# A nanobody against a helical face of a DUF2621 protein

A leucine sits at the center of this site, on a helix that presents it alongside small alanines and a second leucine. The target is a DUF2621 family protein from unclassified Chloroflexota, possibly a single domain of it.

Target sequence: MSEEGRSMEWDQGAERVMSALTGMVPSTLRPLAEAAAREESEAVAADRGAASVAADDVVRGWIRTTPLEQRNGLVEVIDDLGFDPELFADDLQSDEGWSEEGTRG

Starting nanobody: QVQLVESGGGLVQAGGSLRLSCAASGAFLRLKVMTWFRQAPGKEREFVAAVLTSNGVTTYLPSVKGRFTISRDNAKNTVYLQMSSLKPEDTAVYYCGGNKVIVAGGELDTKYWGQGTQVTVSS

Modelled complex:
Amino acid sequence: MSEEGRSMEWDQGAERVMSALTGMVPSTLRPLAEAAAREESEAVAADRGAASVAADDVVRGWIRTTPLEQRNGLVEVIDDLGFDPELFADDLQSDEGWSEEGTRG
Amino acid sequence: QVQLVESGGGLVQAGGSLRLSCAASGAFLRLKVMTWFRQAPGKEREFVAAVLTSNGVTTYLPSVKGRFTISRDNAKNTVYLQMSSLKPEDTAVYYCGGNKVIVAGGELDTKYWGQGTQVTVSS
Repeated sequence: MSEEGRSMEWDQGAERVMSALTGMVPSTLRPLAEAAAREESEAVAADRGAASVAADDVVRGWIRTTPLEQRNGLVEVIDDLGFDPELFADDLQSDEGWSEEGTRG
Repeated sequence: QVQLVESGGGLVQAGGSLRLSCAASGAFLRLKVMTWFRQAPGKEREFVAAVLTSNGVTTYLPSVKGRFTISRDNAKNTVYLQMSSLKPEDTAVYYCGGNKVIVAGGELDTKYWGQGTQVTVSS
């Protein structure tokens, strides 16, 4: 009687961005990074009430999977992918997407 | 603090099996990725396997894929590495590690490590 939750559709731009991002990950870690980033990208799309994942959702999902200390390195990646990094400035500085109940020390 | 304690290592004949365990305490419940690494004498530490705690997705070093299985029991805060078809080149100290987030920038930045458990595979 079990029915899995329905997967969100991904538009072609979202799939291209995911492919480009995961291509930067060493092959051994790629499935792990992709699975985590897909999960976060779908959460981003769902949070804005979308029926499908768009390219910007993927960028935001990827940021969410990146530790805060490493996010400055993503500015160049976002720019290289053809996005305006300023559109993601809040995401890059947010600690949202971490499951950590950590502190800011 | 996160504390990781590996166990289950030992001496085994080639073709044999071992199950490694990694028990965690402290802030371990918040780790997003649990990982096994190994280090043979004179070599750098090598990634072996990892699992996402949220959905159970795994990945493996190609040379162990199909022979090793990583699994987790979140209720017990324990990660396992089931090793089968063991070969002499699998001889190493095996370490359990963890990270609070997935490293999407291309590497697992594993902050927490256990003290290791020795696996020796004789021919």

Every structure and every effect on binding here is a computed prediction, not a measurement. Numbering runs sequentially along each chain and follows no antibody scheme. Residues belong to the nanobody unless marked as the target's.

The central leucine is target L32, which V33 of CDR1 and L52 of CDR2 both touch at the start. Framework residue F47 covers target T28 and L29, S54 hydrogen-bonds to target E39, and CDR3 reaches target L29, A36, W62 and W98. Each mutant is compared with the parent, the best design up to that point.

## The target's two leucines

V33I, in CDR1, is predicted to be harmful. Valine rests against target L32, whereas with isoleucine the complex cannot be modelled reliably. There may be little room here for an extra carbon.

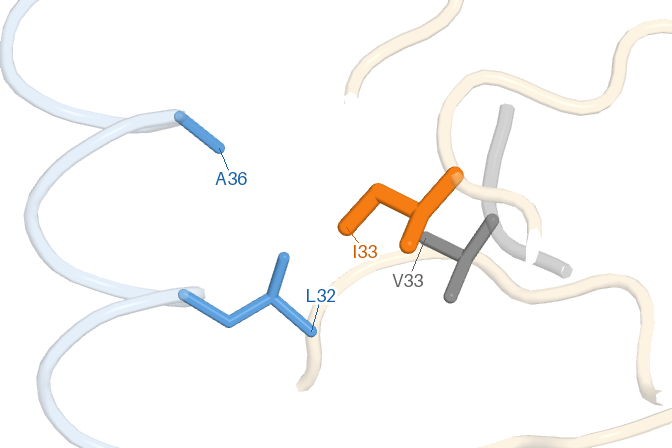
V33I beside target L32 and A36, with the old side chain in gray, the new one in orange and target residues in blue. In every panel, a dashed line is a polar contact in that particular model; a bond that most other predictions lack is treated as absent in the text.

With L108I/D109N in CDR3, computed binding stays about level. Either hydrophobic isomer at 108 meets target L29. Aspartate 109 only grazes target Q70, while asparagine lies against it and target P67, and K111 gains a salt bridge to target E100. These additions bring no net benefit, so the parent stays.

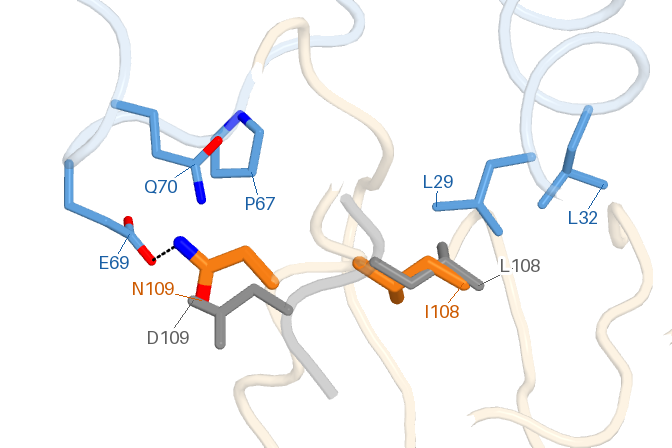
L108I/D109N with target L29, L32, P67, E69 and Q70.

E107W, also in CDR3, is predicted to be harmless but no help. The indole leans on target L29, which glutamate hardly reaches. More hydrophobic contact at this spot seems to count for little, and the swap is not kept.

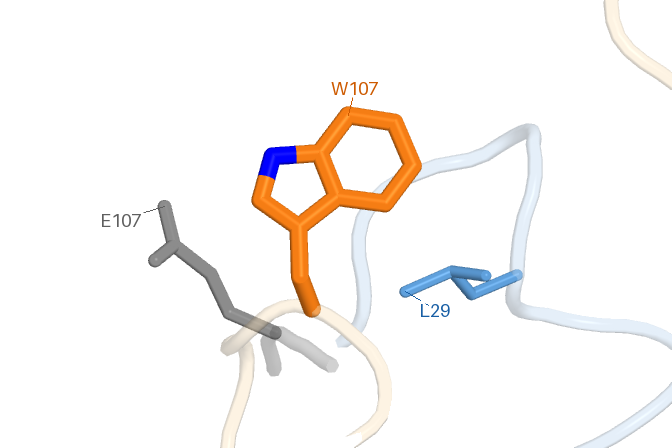
E107W next to target L29.

## The CDRs and the target's surface loops

T58N/K100R/V101Y raises predicted affinity and becomes the parent. In CDR2, residue 58 stays at the fringe of target P31. In CDR3, R100 contacts target W98, where lysine only brushed target E100, and residue 101 moves from target W98 to target T66 and P67. K32 also meets target W98, and I102 gains a backbone hydrogen bond with target T65. An aromatic ring suits a proline surface, but the three swaps share the credit.

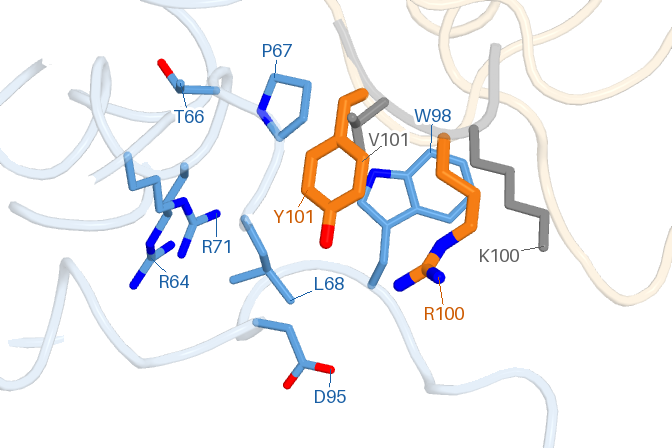
V101Y and K100R near target T66, P67, L68 and W98.

V57L/T59W/V103A is far inferior by the score, and no dependable pose emerges. In the parent's CDR2, V57 touches target A35 and T59 hydrogen-bonds to the backbone of target T28. In CDR3, V103 meets target A33 and pairs its backbone with target T65. Tryptophan cannot replace the threonine hydroxyl and may crowd the helix, though any of the swaps could be responsible.

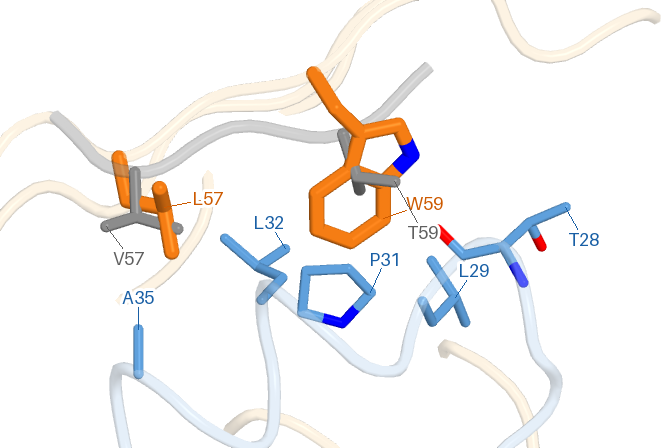
T59W and V57L with target T28, L29, P31, L32 and A35.

For L31W/Y101S/G106D, computed binding drops sharply, and the binder's placement becomes uncertain. L31 in CDR1 has no stable contact to lose, and G106 only skims target P26 and L29. Serine at 101 removes the ring from target T66 and P67, a plausible cost, although replacing glycine could also strain CDR3.

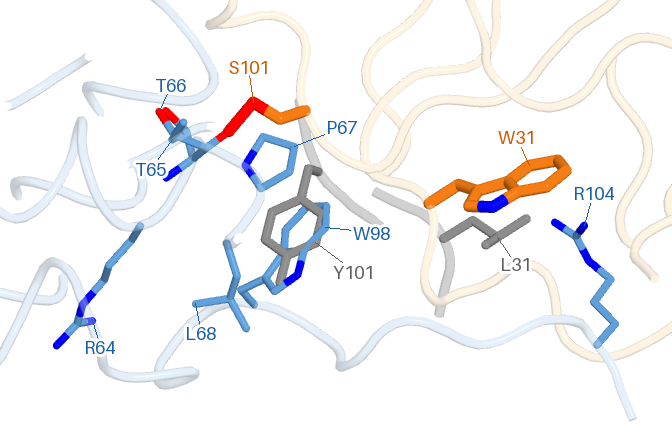
Y101S and L31W with target T65, T66, P67, L68 and W98.

L29V/Y112N leaves predicted affinity essentially unchanged and is not carried forward. The nanobody's L29, in CDR1, loses a faint contact with target W98, and residue 112, at the end of CDR3, makes no lasting contact in either form. Both appear peripheral.

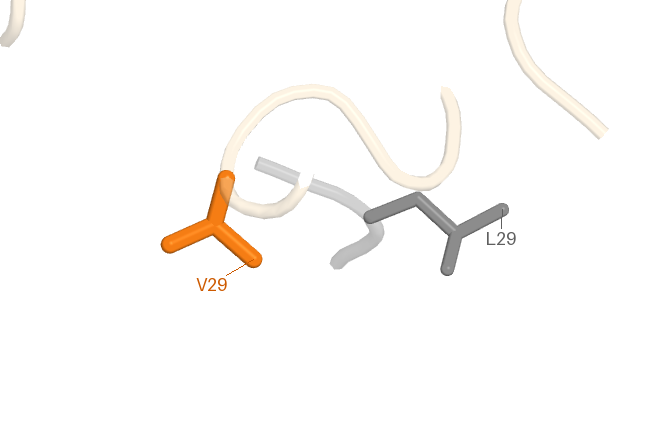
L29V, with the old binder laid onto the new pose and no target residue close enough to draw.

## The helix from target L32 to E39

V33A/I102V is superior by the score and becomes the parent. Alanine 33 withdraws from target L32, while residue 102 in CDR3 now touches target L32 and A36 in place of A36 and T65, giving up its backbone bond. D109 gains target P67, T59 loses its packing against target T28, and R100 comes near the like-charged target R104. Smaller side chains may let CDR3 settle over the leucine. That would fit the V33I result, but neither swap is tested alone.

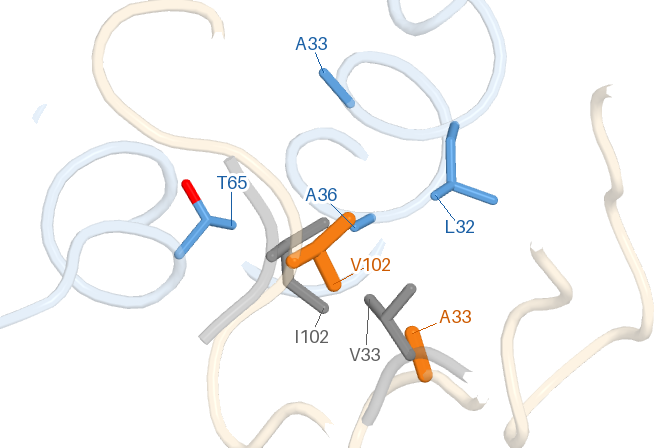
V33A/I102V with target L32, A33, A36 and T65.

L52Q/V103G/E107F is predicted to be very harmful. L52 spans target L32, A35 and A36, whereas polar glutamine keeps only A36. Glycine 103 largely gives up valine's hold on target L29 and A33. The pose shifts, and although F107 and T59 pick up target L32, this apparently cannot replace the lost aliphatic cover.

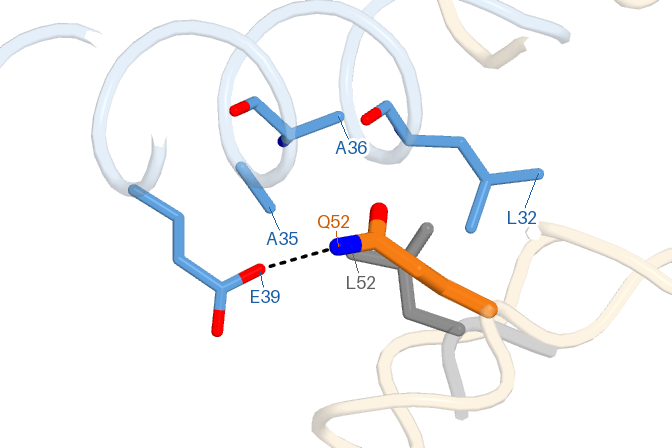
L52Q facing target L32, A35, A36 and E39.

S54E, in CDR2, lowers predicted affinity. Serine hydrogen-bonds to target E39, while glutamate puts a second negative charge beside it. Trading a hydrogen bond for repulsion is the likely cause.

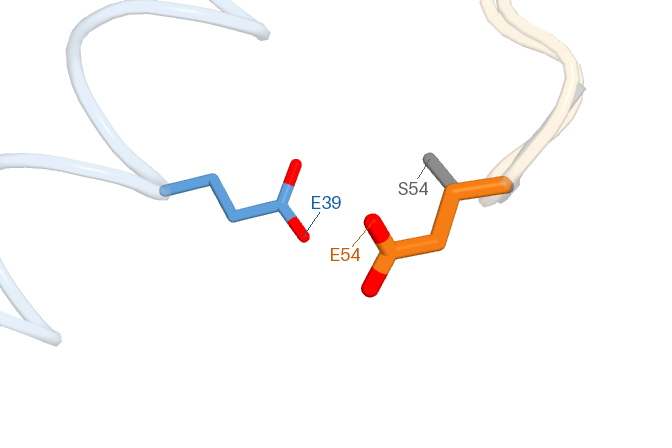
S54E beside target E39, with the old binder laid onto the new pose.

Computed binding goes far down with V102R/Y112Q. Arginine leaves valine's seat on target L32 and A36 for target P67 and Q70, hydrogen-bonding to the latter. The pose shifts and Y101 loses target T66 and P67. Residue 112 still makes no steady contact, so suspicion falls on the long, charged side chain at a nonpolar site.

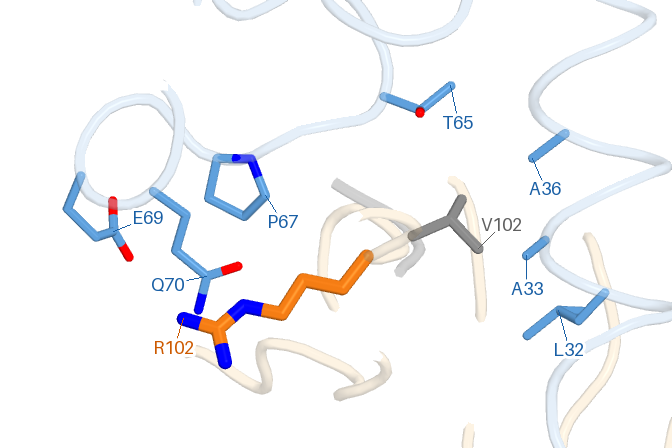
V102R with target L32, A36, T65, P67 and Q70.

## The middle of CDR3

A104G is predicted to be helpful and is carried into the parent. The alanine presses on target T66 and P67, whereas glycine only grazes target P67 and Q70. In exchange, Y101 extends to target L68, the backbone bond between residue 102 and target T65 returns, and R100 moves away from target R104. Removing the methyl probably gives the loop room or flexibility to seat its neighbors.

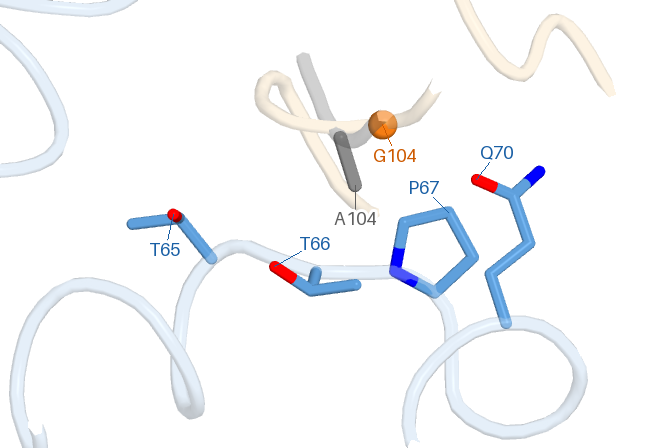
A104G near target T65, T66, P67 and Q70.

With V102W, predicted affinity is much lower. Tryptophan reaches target A33, A36, W62 and T65, but loses target L32 and the backbone bond to T65. A50 in CDR2 also parts from target L32, and Y101 from target T66 and P67. The indole seems to wedge the interface open, so hydrophobicity alone is not enough.

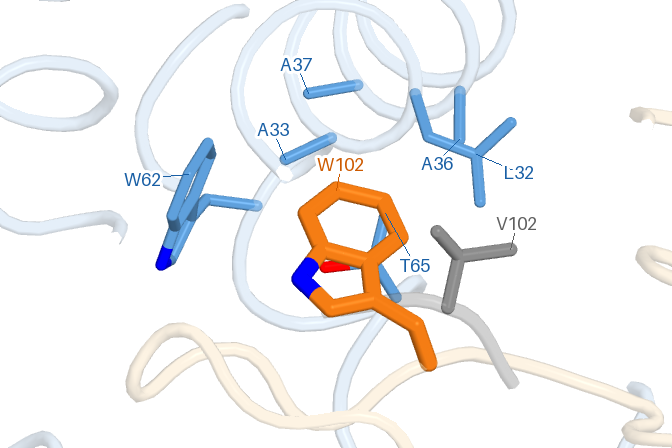
V102W among target L32, A33, A36, W62 and T65.

V51M/V102R/G105E likewise sends computed binding far down. Residue 51 in CDR2 remains marginal to target L32. Arginine 102 touches target A36 and T65 but loses target L32 and the backbone bond, and E105 lacks glycine's backbone hydrogen bond to target Q70. Salt bridges from K32 to target E40 and from K111 to target E69 also disappear. The blame cannot be divided, but the result fits a size limit at 102.

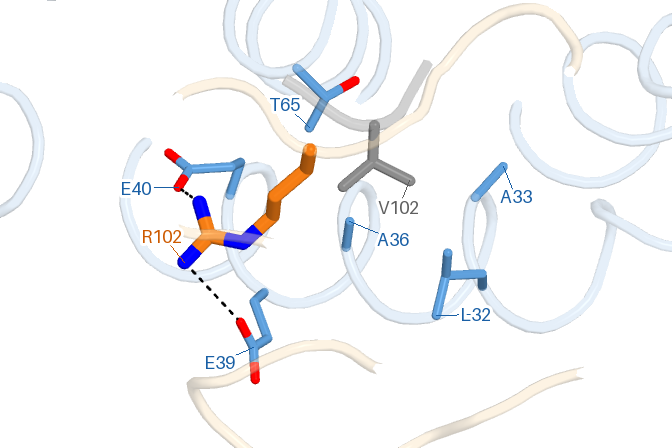
V102R with target L32, A36, E39, E40 and T65.

## CDR3 along target T65 to Q70

V57R/Y101W proves far inferior by the score. Arginine 57 still touches target A35, as valine does. Tyrosine 101 lies along target T65 through L68, whereas tryptophan keeps only P67 and adds target W98. The larger ring may fit this stretch poorly, though the new charge at 57 could contribute.

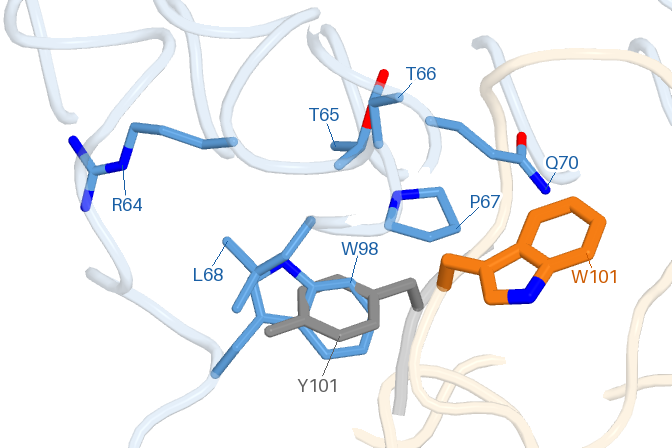
Y101W with target T65, T66, P67, L68 and W98.

D109L is predicted to do great harm. Both side chains contact target P67, and leucine even removes a like-charge pairing with target E69, so the local contacts do not explain the result. Elsewhere, A50 loses target L32, and Y101 trades target L68 for W98. Aspartate may help hold CDR3 in shape.

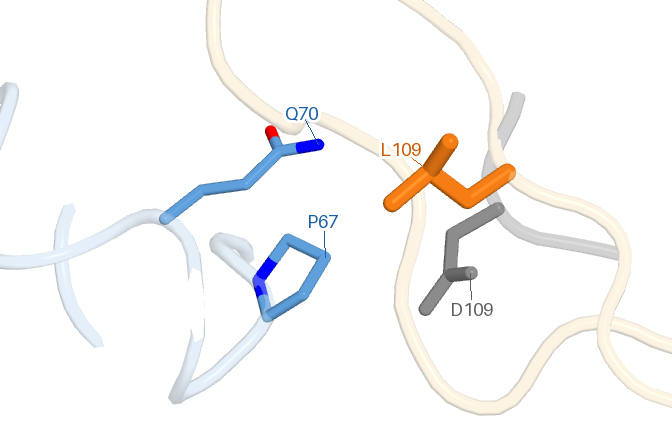
D109L beside target P67 and Q70.

G104A/L108P brings predicted affinity down. Proline keeps leucine's contact with target L29, and the restored methyl at 104 lies against target P67. Y101 loses target L68 and V102 its backbone bond to target T65, undoing gains seen with A104G, while A50 leaves target L32. This implicates the alanine without clearing the proline.

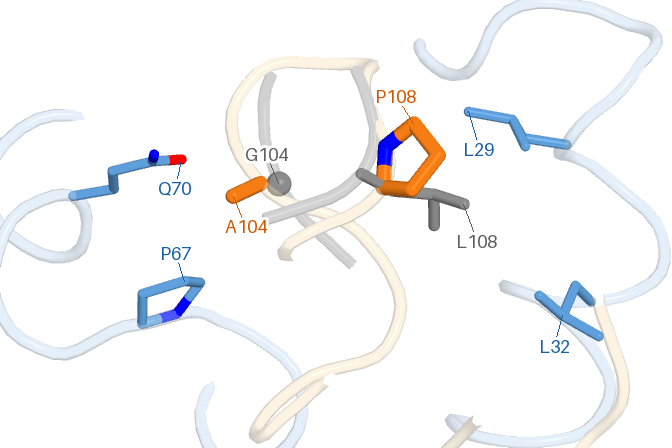
G104A/L108P with target L29, L32, P67 and Q70.

Under Y101G, computed binding falls. Glycine retains only glancing contacts where the ring covers target T65 through L68, and A50, L108 and D109 lose their packing too. New hydrogen bonds from R100 to the backbone of target W98 and from Y112 to target E100 do not compensate. This lone swap supports a role for the tyrosine in positioning CDR3.

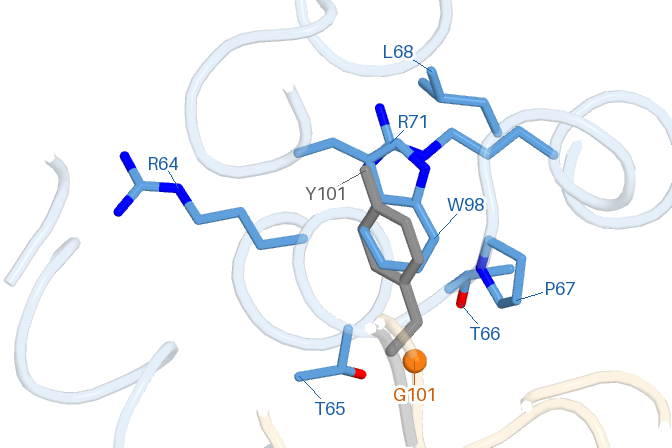
Y101G with target T65, T66, P67, L68 and W98.

G104N/G106S is inferior by the score. Asparagine 104 contacts and hydrogen-bonds to target Q70, which glycine only skims, and residue 106 stays at the edge of target P26. Y101 again loses target L68, as it does with alanine at 104, suggesting that a side chain there disturbs the tyrosine's fit.

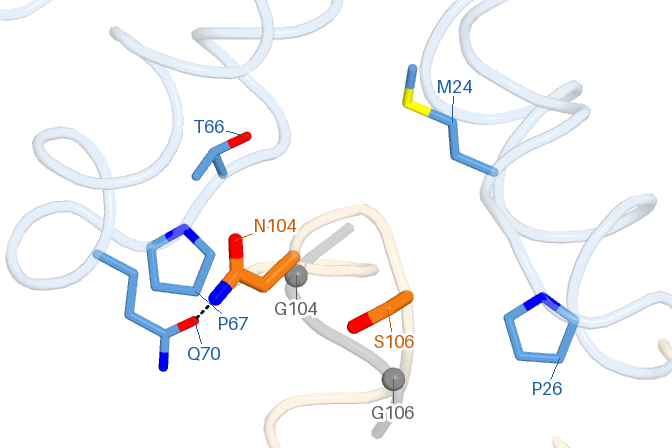
G104N/G106S near target P26, T66, P67 and Q70.

## The whole interface

The best design carries V33A/T58N/K100R/V101Y/I102V/A104G. It is far superior to the start by the score, and its predicted interface is moderately confident.

Final nanobody: QVQLVESGGGLVQAGGSLRLSCAASGAFLRLKAMTWFRQAPGKEREFVAAVLTSNGVNTYLPSVKGRFTISRDNAKNTVYLQMSSLKPEDTAVYYCGGNRYVVGGGELDTKYWGQGTQVTVSS

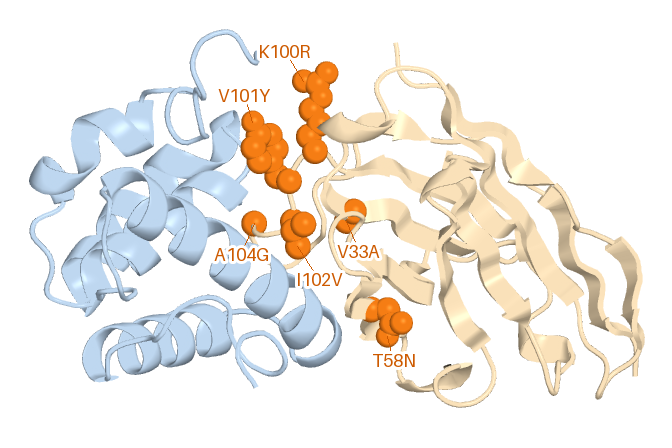
The final complex, with the target in pale blue, the binder in pale orange and side chains that differ from the start as orange spheres.

The predictions favor compact nonpolar side chains against the target's helix. A50, L52, V57 and V102 cover target L32, A35 and A36, while F47 and L108 cover target L29. Position 33 is best kept small, and 102 does best with valine among the residues tried.

Along target T65 to L68, they favor tyrosine at 101, backbone hydrogen bonds from V102 and V103 to target T65, and glycine at 104. Around the rim, S54 and N55 hydrogen-bond to target E39, T59 to the backbone of target T28, and the backbone of G105 to target Q70. K32 and K111 pair with target E40 and E69.

The predictions argue against bulk at 33, tryptophan or arginine at 102, an acid at 54, side chains at 104 and leucine at 109, where aspartate or asparagine serves. An added contact is worth little here if it unseats CDR3.